# Fitting a minibinder to a uracil-DNA glycosylase-like domain

The starting design is a 65-residue minibinder that sits with one strand paired to a strand of its target, a uracil-DNA glycosylase-like domain-containing protein from Verrucomicrobiota.

Target: MKKKKIETHKIGLVGQAPSRRGDPRKPLAGPNGQKIARLAGLNYDELIACRRRHLNTHYNGKRGKGYAFDHAKGKVKAADILLDWRVERIVLLGKNVARCFGFCDLPFLAEISVYGRRFLIFPHPSSINRWWNERRNERRARQLLQRFLRLGE

Starting binder: MKMTEEEAERVFRELARRHPGPFYIRLPDEDDDEDEEVVYLRYRADETIEENVARMLEIYRRRRR

Co-folded model of the target and the binder:
């Protein structure tokens, strides 16, 4: 099989908020980001080379079975990303993140091309997200994430 | 991952309201045995919302057989 390169400078990853113990200056450098790297076939240096940002700058505690999220701040941050980032492919981690970009109710693993960029709606990697408990879901997520990151070959 | 036709219509209309420019959607294939082809739906800026949604739903419907 011919090895394909991932152009990390063309890739963005957008998370919801830092974890309780996460370093807000290093978004997605902890366990959640490392799970994404594992699924994508990226080593740590490649993960860190991607553009990475959370839509909320601080951990907001828990709400129900998930984590609290400030949607108003998230939408502002999403607009900032669209203005400031020059990446071609953006992975949106979770439905709250996708909603902030205006991609309400698209199913996980859907792609949308708009504004000259490609977006992948991806399940949030948190260990409490039961979506990952299905082996078929993880297999499909891994496959589609790897395809998405290597678009253009 | 499968959307009903009613869900798909709502999604397409909401995307059209929020994103008036051209866009396209690639939906993952729900059949994993034989066909990994992604459903490819294009929104055209030179058609009305109703024309786009009708066309996108027709394509979505055909792909699901």
């Amino acid at each position: 099989m011919k090895k394909k390169k991932i152009e990390t400078h063309k890739i963005g990853l957008v998370g919801q908020a830092p974890s309780r113990r996460g370093d807000p200056r290093k978004p997605l450098a902890g366990p959640n980001g490392q799970k994404i790297a594992r699924l994508a076939g990226l080593n740590y240096d490649e993960l860190i080379a991607c553009r990475r940002r959370h839509l909320n700058t601080h951990y907001n505690g828990k709400r129900g079975k998930g984590y609290a999220f400030d949607h108003a701040k998230g939408k502002v941050k999403a607009a900032d990303i669209l203005l400031d980032w020059r990446v071609e492919r953006i992975v949106l981690l979770g439905k709250n993140v996708a909603r902030c970009f205006g991609f309400c109710d698209l199913p996980f693993l859907a792609e949308i091309s708009v504004y000259g960029r490609r977006f992948l709606i991806f399940p949030h990697p948190s260990s409490i997200n039961r979506w990952w408990n299905e082996r078929r879901n993880e297999r499909r997520a891994r496959q589609l994430l790897q395809r998405f990151l290597r678009l253009g070959e | 991952m499968k959307m009903t036709e009613e869900e798909a219509e709502r999604v397409f209309r909401e995307l059209a309201r929020r994103h008036p420019g051209p866009f396209y959607i690639r939906l993952p294939d729900e059949d994993d045995d034989e066909d990994e082809e992604v459903v490819y739906l294009r929104y055209r800026a030179d058609e009305t919302i109703e024309e786009n949604v009708a066309r996108m739903l027709e394509i979505y419907r055909r792909r699901r057989r």

Binder Y24 and R26, in the first strand, make backbone hydrogen bonds with target S113 and E111. Beside them, the binder's first helix lies over the target loop from G102 to P107, and the acidic loop after the strand reaches target R136 and R140.

Every structure and every effect on binding here is computed, not measured. Each trial makes one or more swaps in the running best, which is initially the starting design.

## The first helix and the paired strand

Trial 1. Following M3Y+V11N+E30Q+E36T, the complex shows greatly impaired predicted binding. Binder M3 had rested on target P107, V11 had met target D105 and L106, and E30 had made a backbone hydrogen bond to target R136. E36 had no steady partner. A polar asparagine may suit the leucine poorly, but the variant cannot be placed reliably, so its new contacts are unknown.

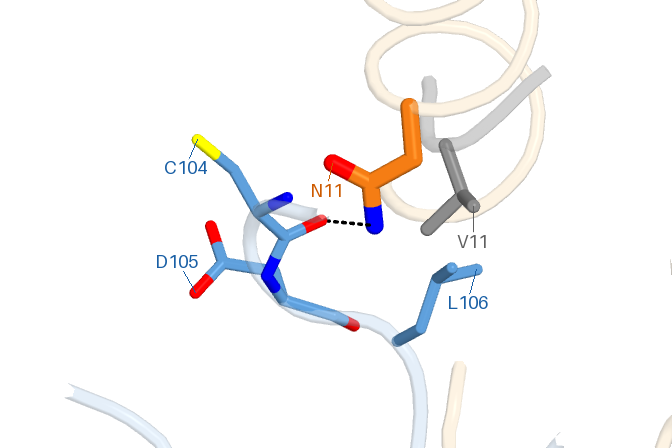
V11N near target C104, D105 and L106, with the old side chain gray, the new one orange and target residues blue. Only one of the repeated predictions is pictured each time, with dashes for its possible hydrogen bonds; the discussion ignores those that don't recur across predictions.

Trial 2. The Y24Q+R26L+L27T+Y40L variant is predicted to be far less able to bind. Three swaps fall in the paired strand, and no dependable pose emerges. Binder Y24 had lain against target S113, R26 had formed a salt bridge with target E111, and L27 had covered target P107. Leucine at 26 can still offer backbone hydrogen bonds, but it has no charge for the glutamate.

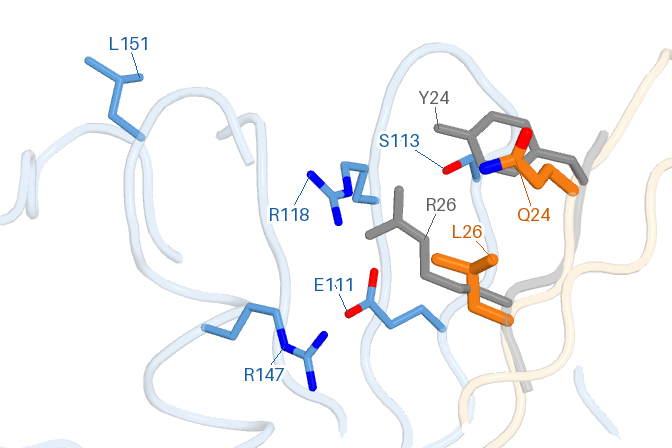
R26L and Y24Q near target E111, S113 and R118.

Trial 3. Introduced into the binder, V11L+L15F+Y24K+R26Q gives a predicted affinity that is severely compromised. Binder L15 had nestled among target F103, L106 and I112, where phenylalanine might be crowded, especially beside a larger residue 11. The strand also gives up its aromatic ring and its arginine. With the pose uncertain, the effects on helix and strand cannot be separated.

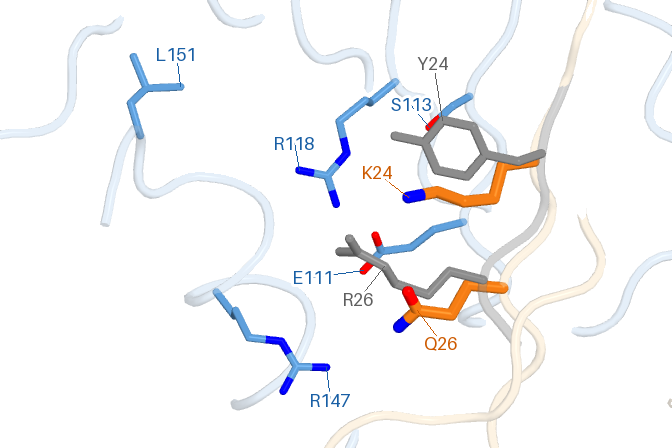
R26Q and Y24K near target E111, S113 and R147.

Trial 4. Following F23Q+Y24E+R26K+P28Q, modelled binding is much weaker. Binder F23 had covered target I112 and V114, and P28 had sat against target L109 and A110. Glutamine makes both positions polar, while glutamate at 24 brings negative charge near target E111. Lysine keeps the charge at 26, yet the complex has no well-defined arrangement.

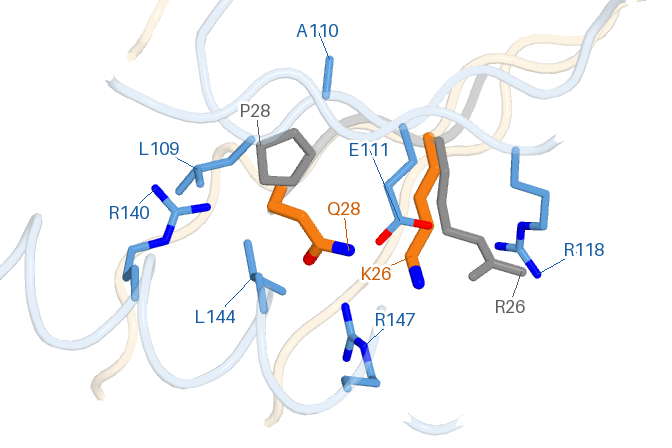
R26K and P28Q near target L109, A110 and E111.

Trial 5. The V11R+E14S+L15K variant is expected to bind about as well, and the running best stays. The binder settles differently: its R11 meets target L83, and K15 lies along target Y115, near the like charge of target R117. S14 loses the glutamate's faint touch on target C104.

Binder M3 moves from target P107 to V76, while binder E9 and F12 engage target K75. These contacts with a target helix may offset those lost along the loop. An unchanged outcome can conceal a rearranged interface.

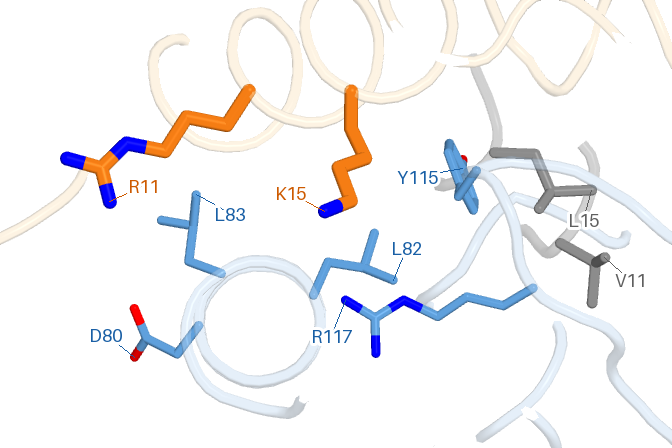
L15K and V11R near target L83, Y115 and R117, with the two designs superimposed.

## The strand and its flanking loops

Trial 6. Introduced into the binder, R18Y+I25Y+R26H+D29E sharply lowers the computed affinity. Binder I25 had fitted against target I112, a contact that tyrosine may be too large to reproduce. Histidine at 26 is shorter than arginine and mostly neutral, making it a poor salt-bridge partner. Binder R18 and D29 had touched target G102 and R140, but the variant's placement is too doubtful to follow those contacts.

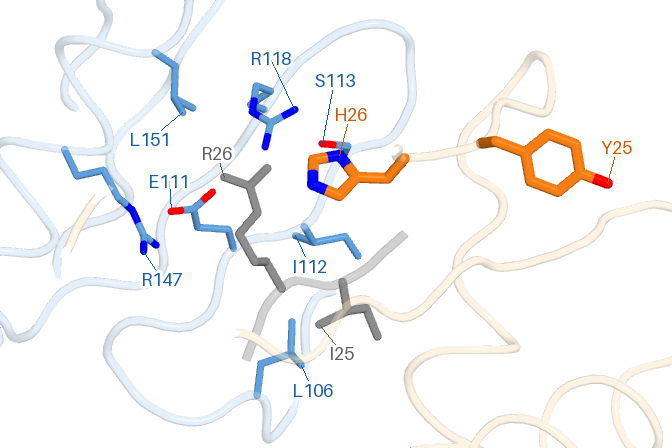
R26H and I25Y near target L106, E111 and I112, with the two designs superimposed.

Trial 7. Following F23I+P28G+V38I, predicted binding is heavily impaired and the pose is unresolved. Binder Y24 and R26 are untouched, so keeping them is not enough. Glycine removes the proline ring that met target L109 and A110 and loosens the backbone, while isoleucine changes the shape presented to target I112 and V114. Either could matter. Binder V38 had no lasting target contact.

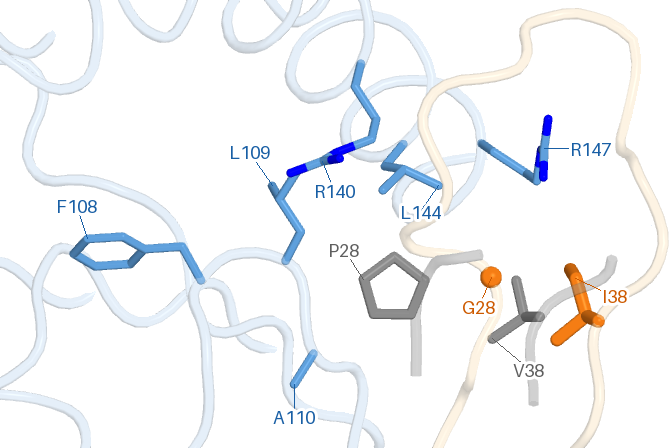
P28G and V38I near target L109, A110 and L144.

Trial 8. The P22W+R26K+D32S variant is predicted to bind far less well, with no trustworthy pose. Binder P22 had only grazed target S113 and V114, and D32 had grazed target R136. Lysine lacks arginine's broad, flat hydrogen-bonding group, which may matter against target E111. Replacing a rigid proline with tryptophan just before the strand could be equally disruptive.

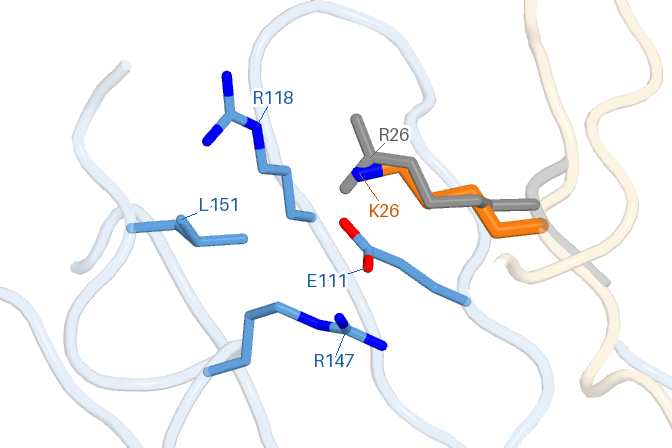
R26K near target E111, R118 and R147.

Trial 9. Introduced into the binder, V11F+Y24L+R26Y+L27I leaves the predicted affinity greatly reduced, and the binder finds no clear position. All four new side chains offer hydrophobic surface, but leucine at 24 has no hydroxyl and tyrosine at 26 has no positive charge. Target S113 and E111 make this face of the strand polar, so it may need matching polar partners.

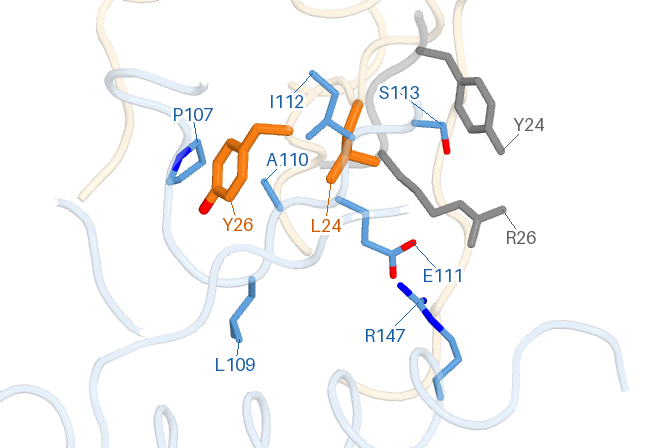
R26Y and Y24L near target E111, I112 and S113, with the two designs superimposed.

Trial 10. Following M1Q+R18F+L27F+E36A, the complex shows impaired predicted binding. Binder F27 reaches target L106 as well as P107, but F18 leaves target G102 and only skims Y115. Neither Q1 nor A36 has a steady partner. Binder R26, although unchanged, loses its salt bridge to target E111, and H19 no longer rests on target G102. The extra contact at 27 may therefore come at the expense of the surrounding fit.

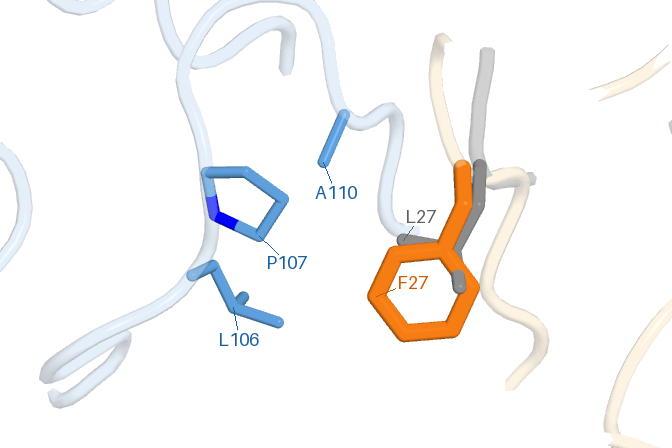
L27F near target L106, P107 and A110.

Trial 11. The V11A+R26Y+L27M+E30P variant is expected to be less able to bind. Alanine offers less surface to target L106, tyrosine again removes the charge facing target E111, and flexible methionine replaces the leucine on target P107. Proline also constrains the loop backbone that had bonded to target R136. These explanations are tentative, since the pose is unreliable.

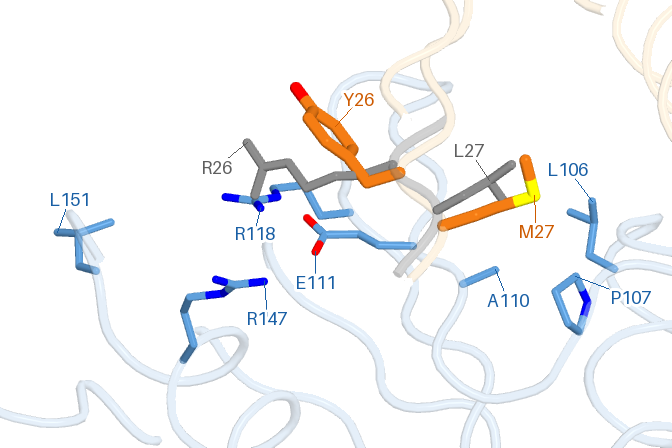
R26Y and L27M near target L106, P107 and E111.

## The second strand and the wider interface

Trial 12. Introduced into the binder, E36L gives a greatly improved predicted affinity and becomes the running best. Glutamate at this second-strand position had no steady target contact, whereas leucine lightly touches target L144 and R147. The pose also shifts. Binder M3 leaves target P107 for V76, binder E5 and A8 meet target A72 and K75, and binder V11 leaves target D105 and L106.

This single swap earns the credit, although its light contacts hardly explain so large a gain. Leucine may favor the new seating by offering a nonpolar partner to target L144. Threonine and alanine at 36 were tried only alongside other swaps, so they give no clean comparison.

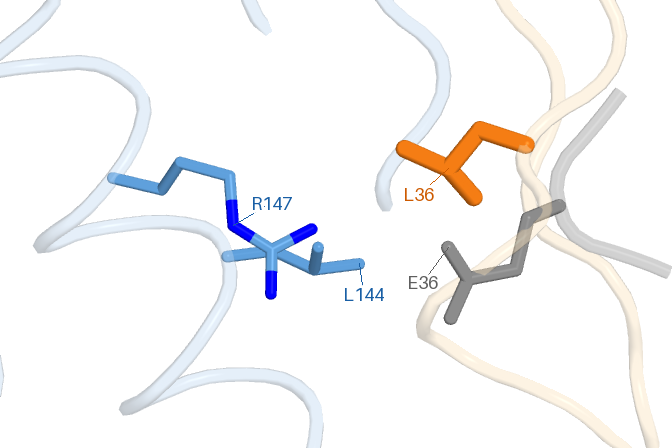
E36L near target L144 and R147, with the two designs superimposed.

Trial 13. Following E9L+F23Y+Y24V+E50K, modelled binding falls steeply. Binder V24 keeps the backbone pairing with target S113 but loses tyrosine's side-chain contact there and its hydrogen bond to target R118. L9 gives up a salt bridge to target K75, although binder E5 forms one instead. Y23 still meets target V114, and K50 moves from target G102 to C104. Backbone pairing alone appears insufficient, though the loss cannot be assigned to position 24.

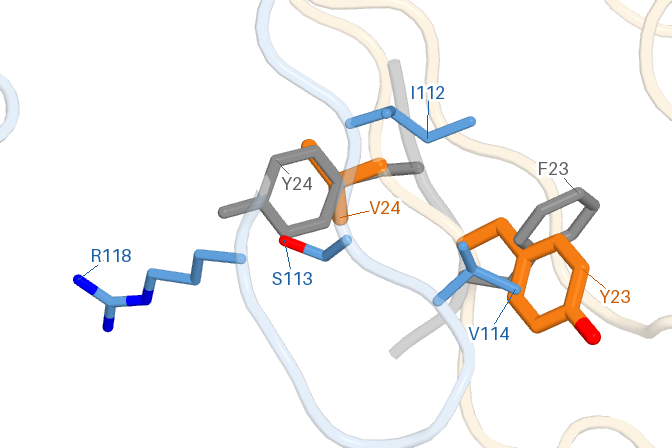
Y24V and F23Y near target S113, V114 and R118.

Trial 14. The E5R+F23N+D33F variant is predicted to bind less well. Binder F33 spreads over target R140, Q143 and L144, but sacrifices aspartate's salt bridge to R140. R5 leaves target A72 and brushes V76 and the similarly charged K75. N23 still touches target V114, now with a small polar group. Other contacts appear, including a salt bridge from binder E50 to target K75, so chemical fit may matter more here than added contact.

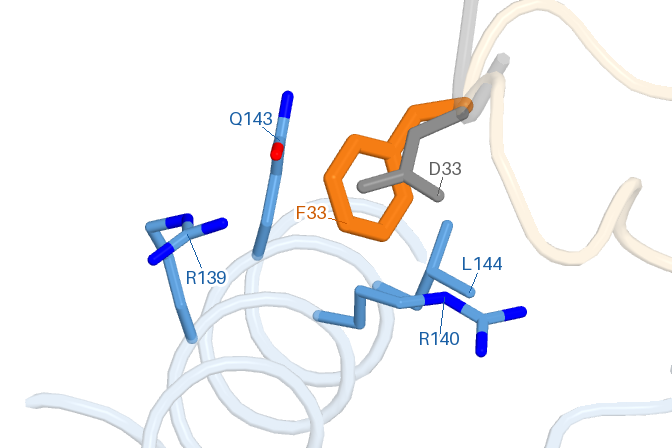
D33F near target R140, Q143 and L144.

Trial 15. Introduced into the binder, A8E+H19Q+Y24H gives a far lower computed affinity and no convincing pose. Binder A8 had sat against target K75, where glutamate offers a complementary charge but may lack room. H19 had rested on target Y115 and G116, and glutamine removes its ring. Histidine keeps a ring at 24 but may not reach target R118 as tyrosine did.

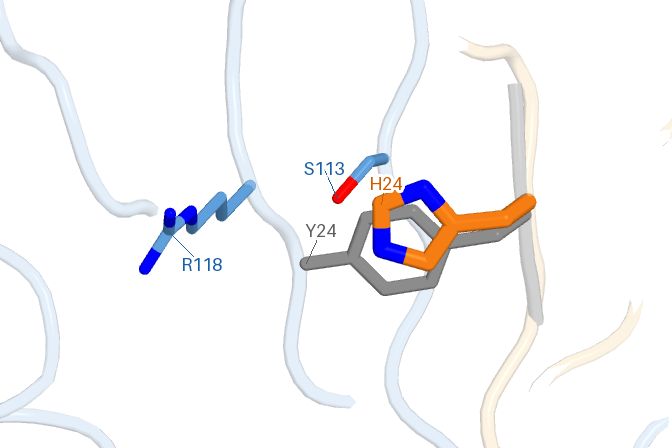
Y24H near target S113 and R118.

## The acidic loop and the second helix

Trial 16. Following E14R+G21E+E34D+D35G, predicted binding improves, and all four swaps join E36L in the running best. Binder R14 brushes target L83, D34 keeps a faint touch on target Q143 but loses R147, and E21 and G35 make no steady contact. Elsewhere, binder I49 trades target V114 for Y115 and M56 meets target I112, while binder I25 and P28 lose target L106 and A110. Glycine may let the loop settle differently, but the contacts do not clearly explain the gain.

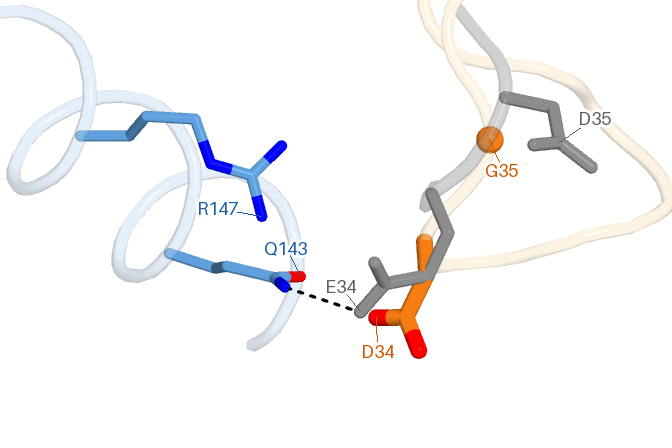
E34D and D35G near target Q143 and R147.

Trial 17. The E50Q variant is expected to be just as able to bind, and it is not carried forward. Glutamine lies against target G102 as glutamate did, and binder E9 gains some contact with target K75. The two side chains have similar shapes, so the negative charge at this second-helix position appears dispensable.

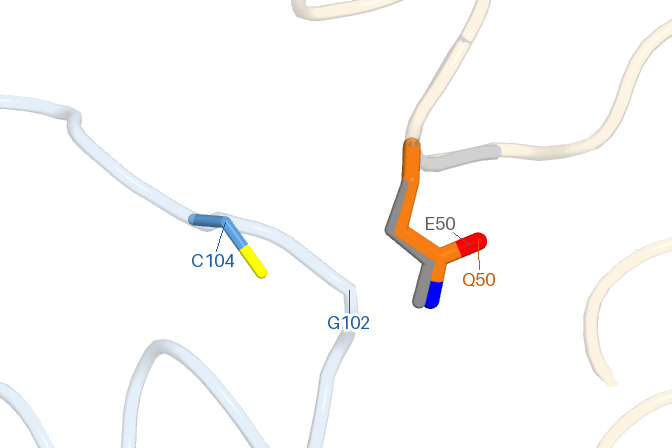
E50Q near target G102 and C104.

Trial 18. Introduced into the binder, D31E+D32A+Y40E improves the predicted affinity and becomes the running best. None of the new side chains holds a steady target contact, and binder D32 had only grazed target R140. Binder E30 loses its backbone hydrogen bond to target R136, D33 loses a salt bridge to the same arginine, and M56 leaves target I112. The contacts do not account for this improvement.

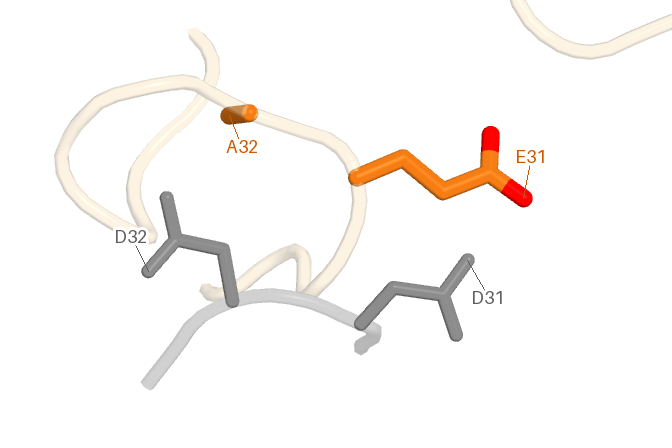
D32A and D31E with the two designs superimposed and no target residue close enough to draw.

## What the target asks of a binder

The best design overall carries E14R+G21E+D31E+D32A+E34D+D35G+E36L+Y40E. It is predicted to bind far better than the start, with a confidently modelled interface.

Final binder: MKMTEEEAERVFRRLARRHPEPFYIRLPDEEADDGLEVVELRYRADETIEENVARMLEIYRRRRR

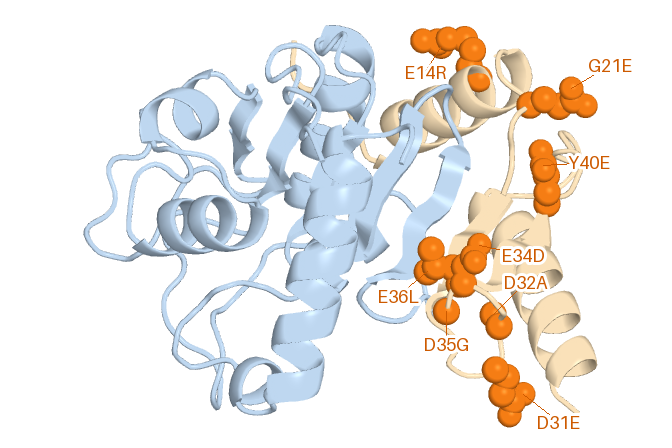
The whole final complex, with the target pale blue, the binder pale orange and side chains that differ from the start as orange spheres.

The predictions favor a binder strand paired with target E111 through S113. On its polar face, binder Y24 hydrogen-bonds to target E111 and R118, and R26 forms a salt bridge with E111. Nonpolar binder F23, I25, L27 and P28 cover target V114, I112, P107 and L109, respectively. Every variant altering these six positions is predicted to bind worse, although none changes just one residue.

Around that strand, the predictions favor leucine at binder 36 against target L144, the only gain traced to a single swap. In the final pose, binder M3, A8, V11, F12 and L15 lay nonpolar surface along the target helix from K75 to L83. Binder F12, L15, A16, H19 and I49 gather around target Y115, while binder V53 and L57 cover target L106. Acidic binder E9 and E30 pair with target K75 and R136, and position 50 accepts either glutamate or glutamine.

The predictions argue against removing the tyrosine and arginine from the paired strand, making its nonpolar positions polar, or adding bulky aromatic contacts at the cost of existing salt bridges.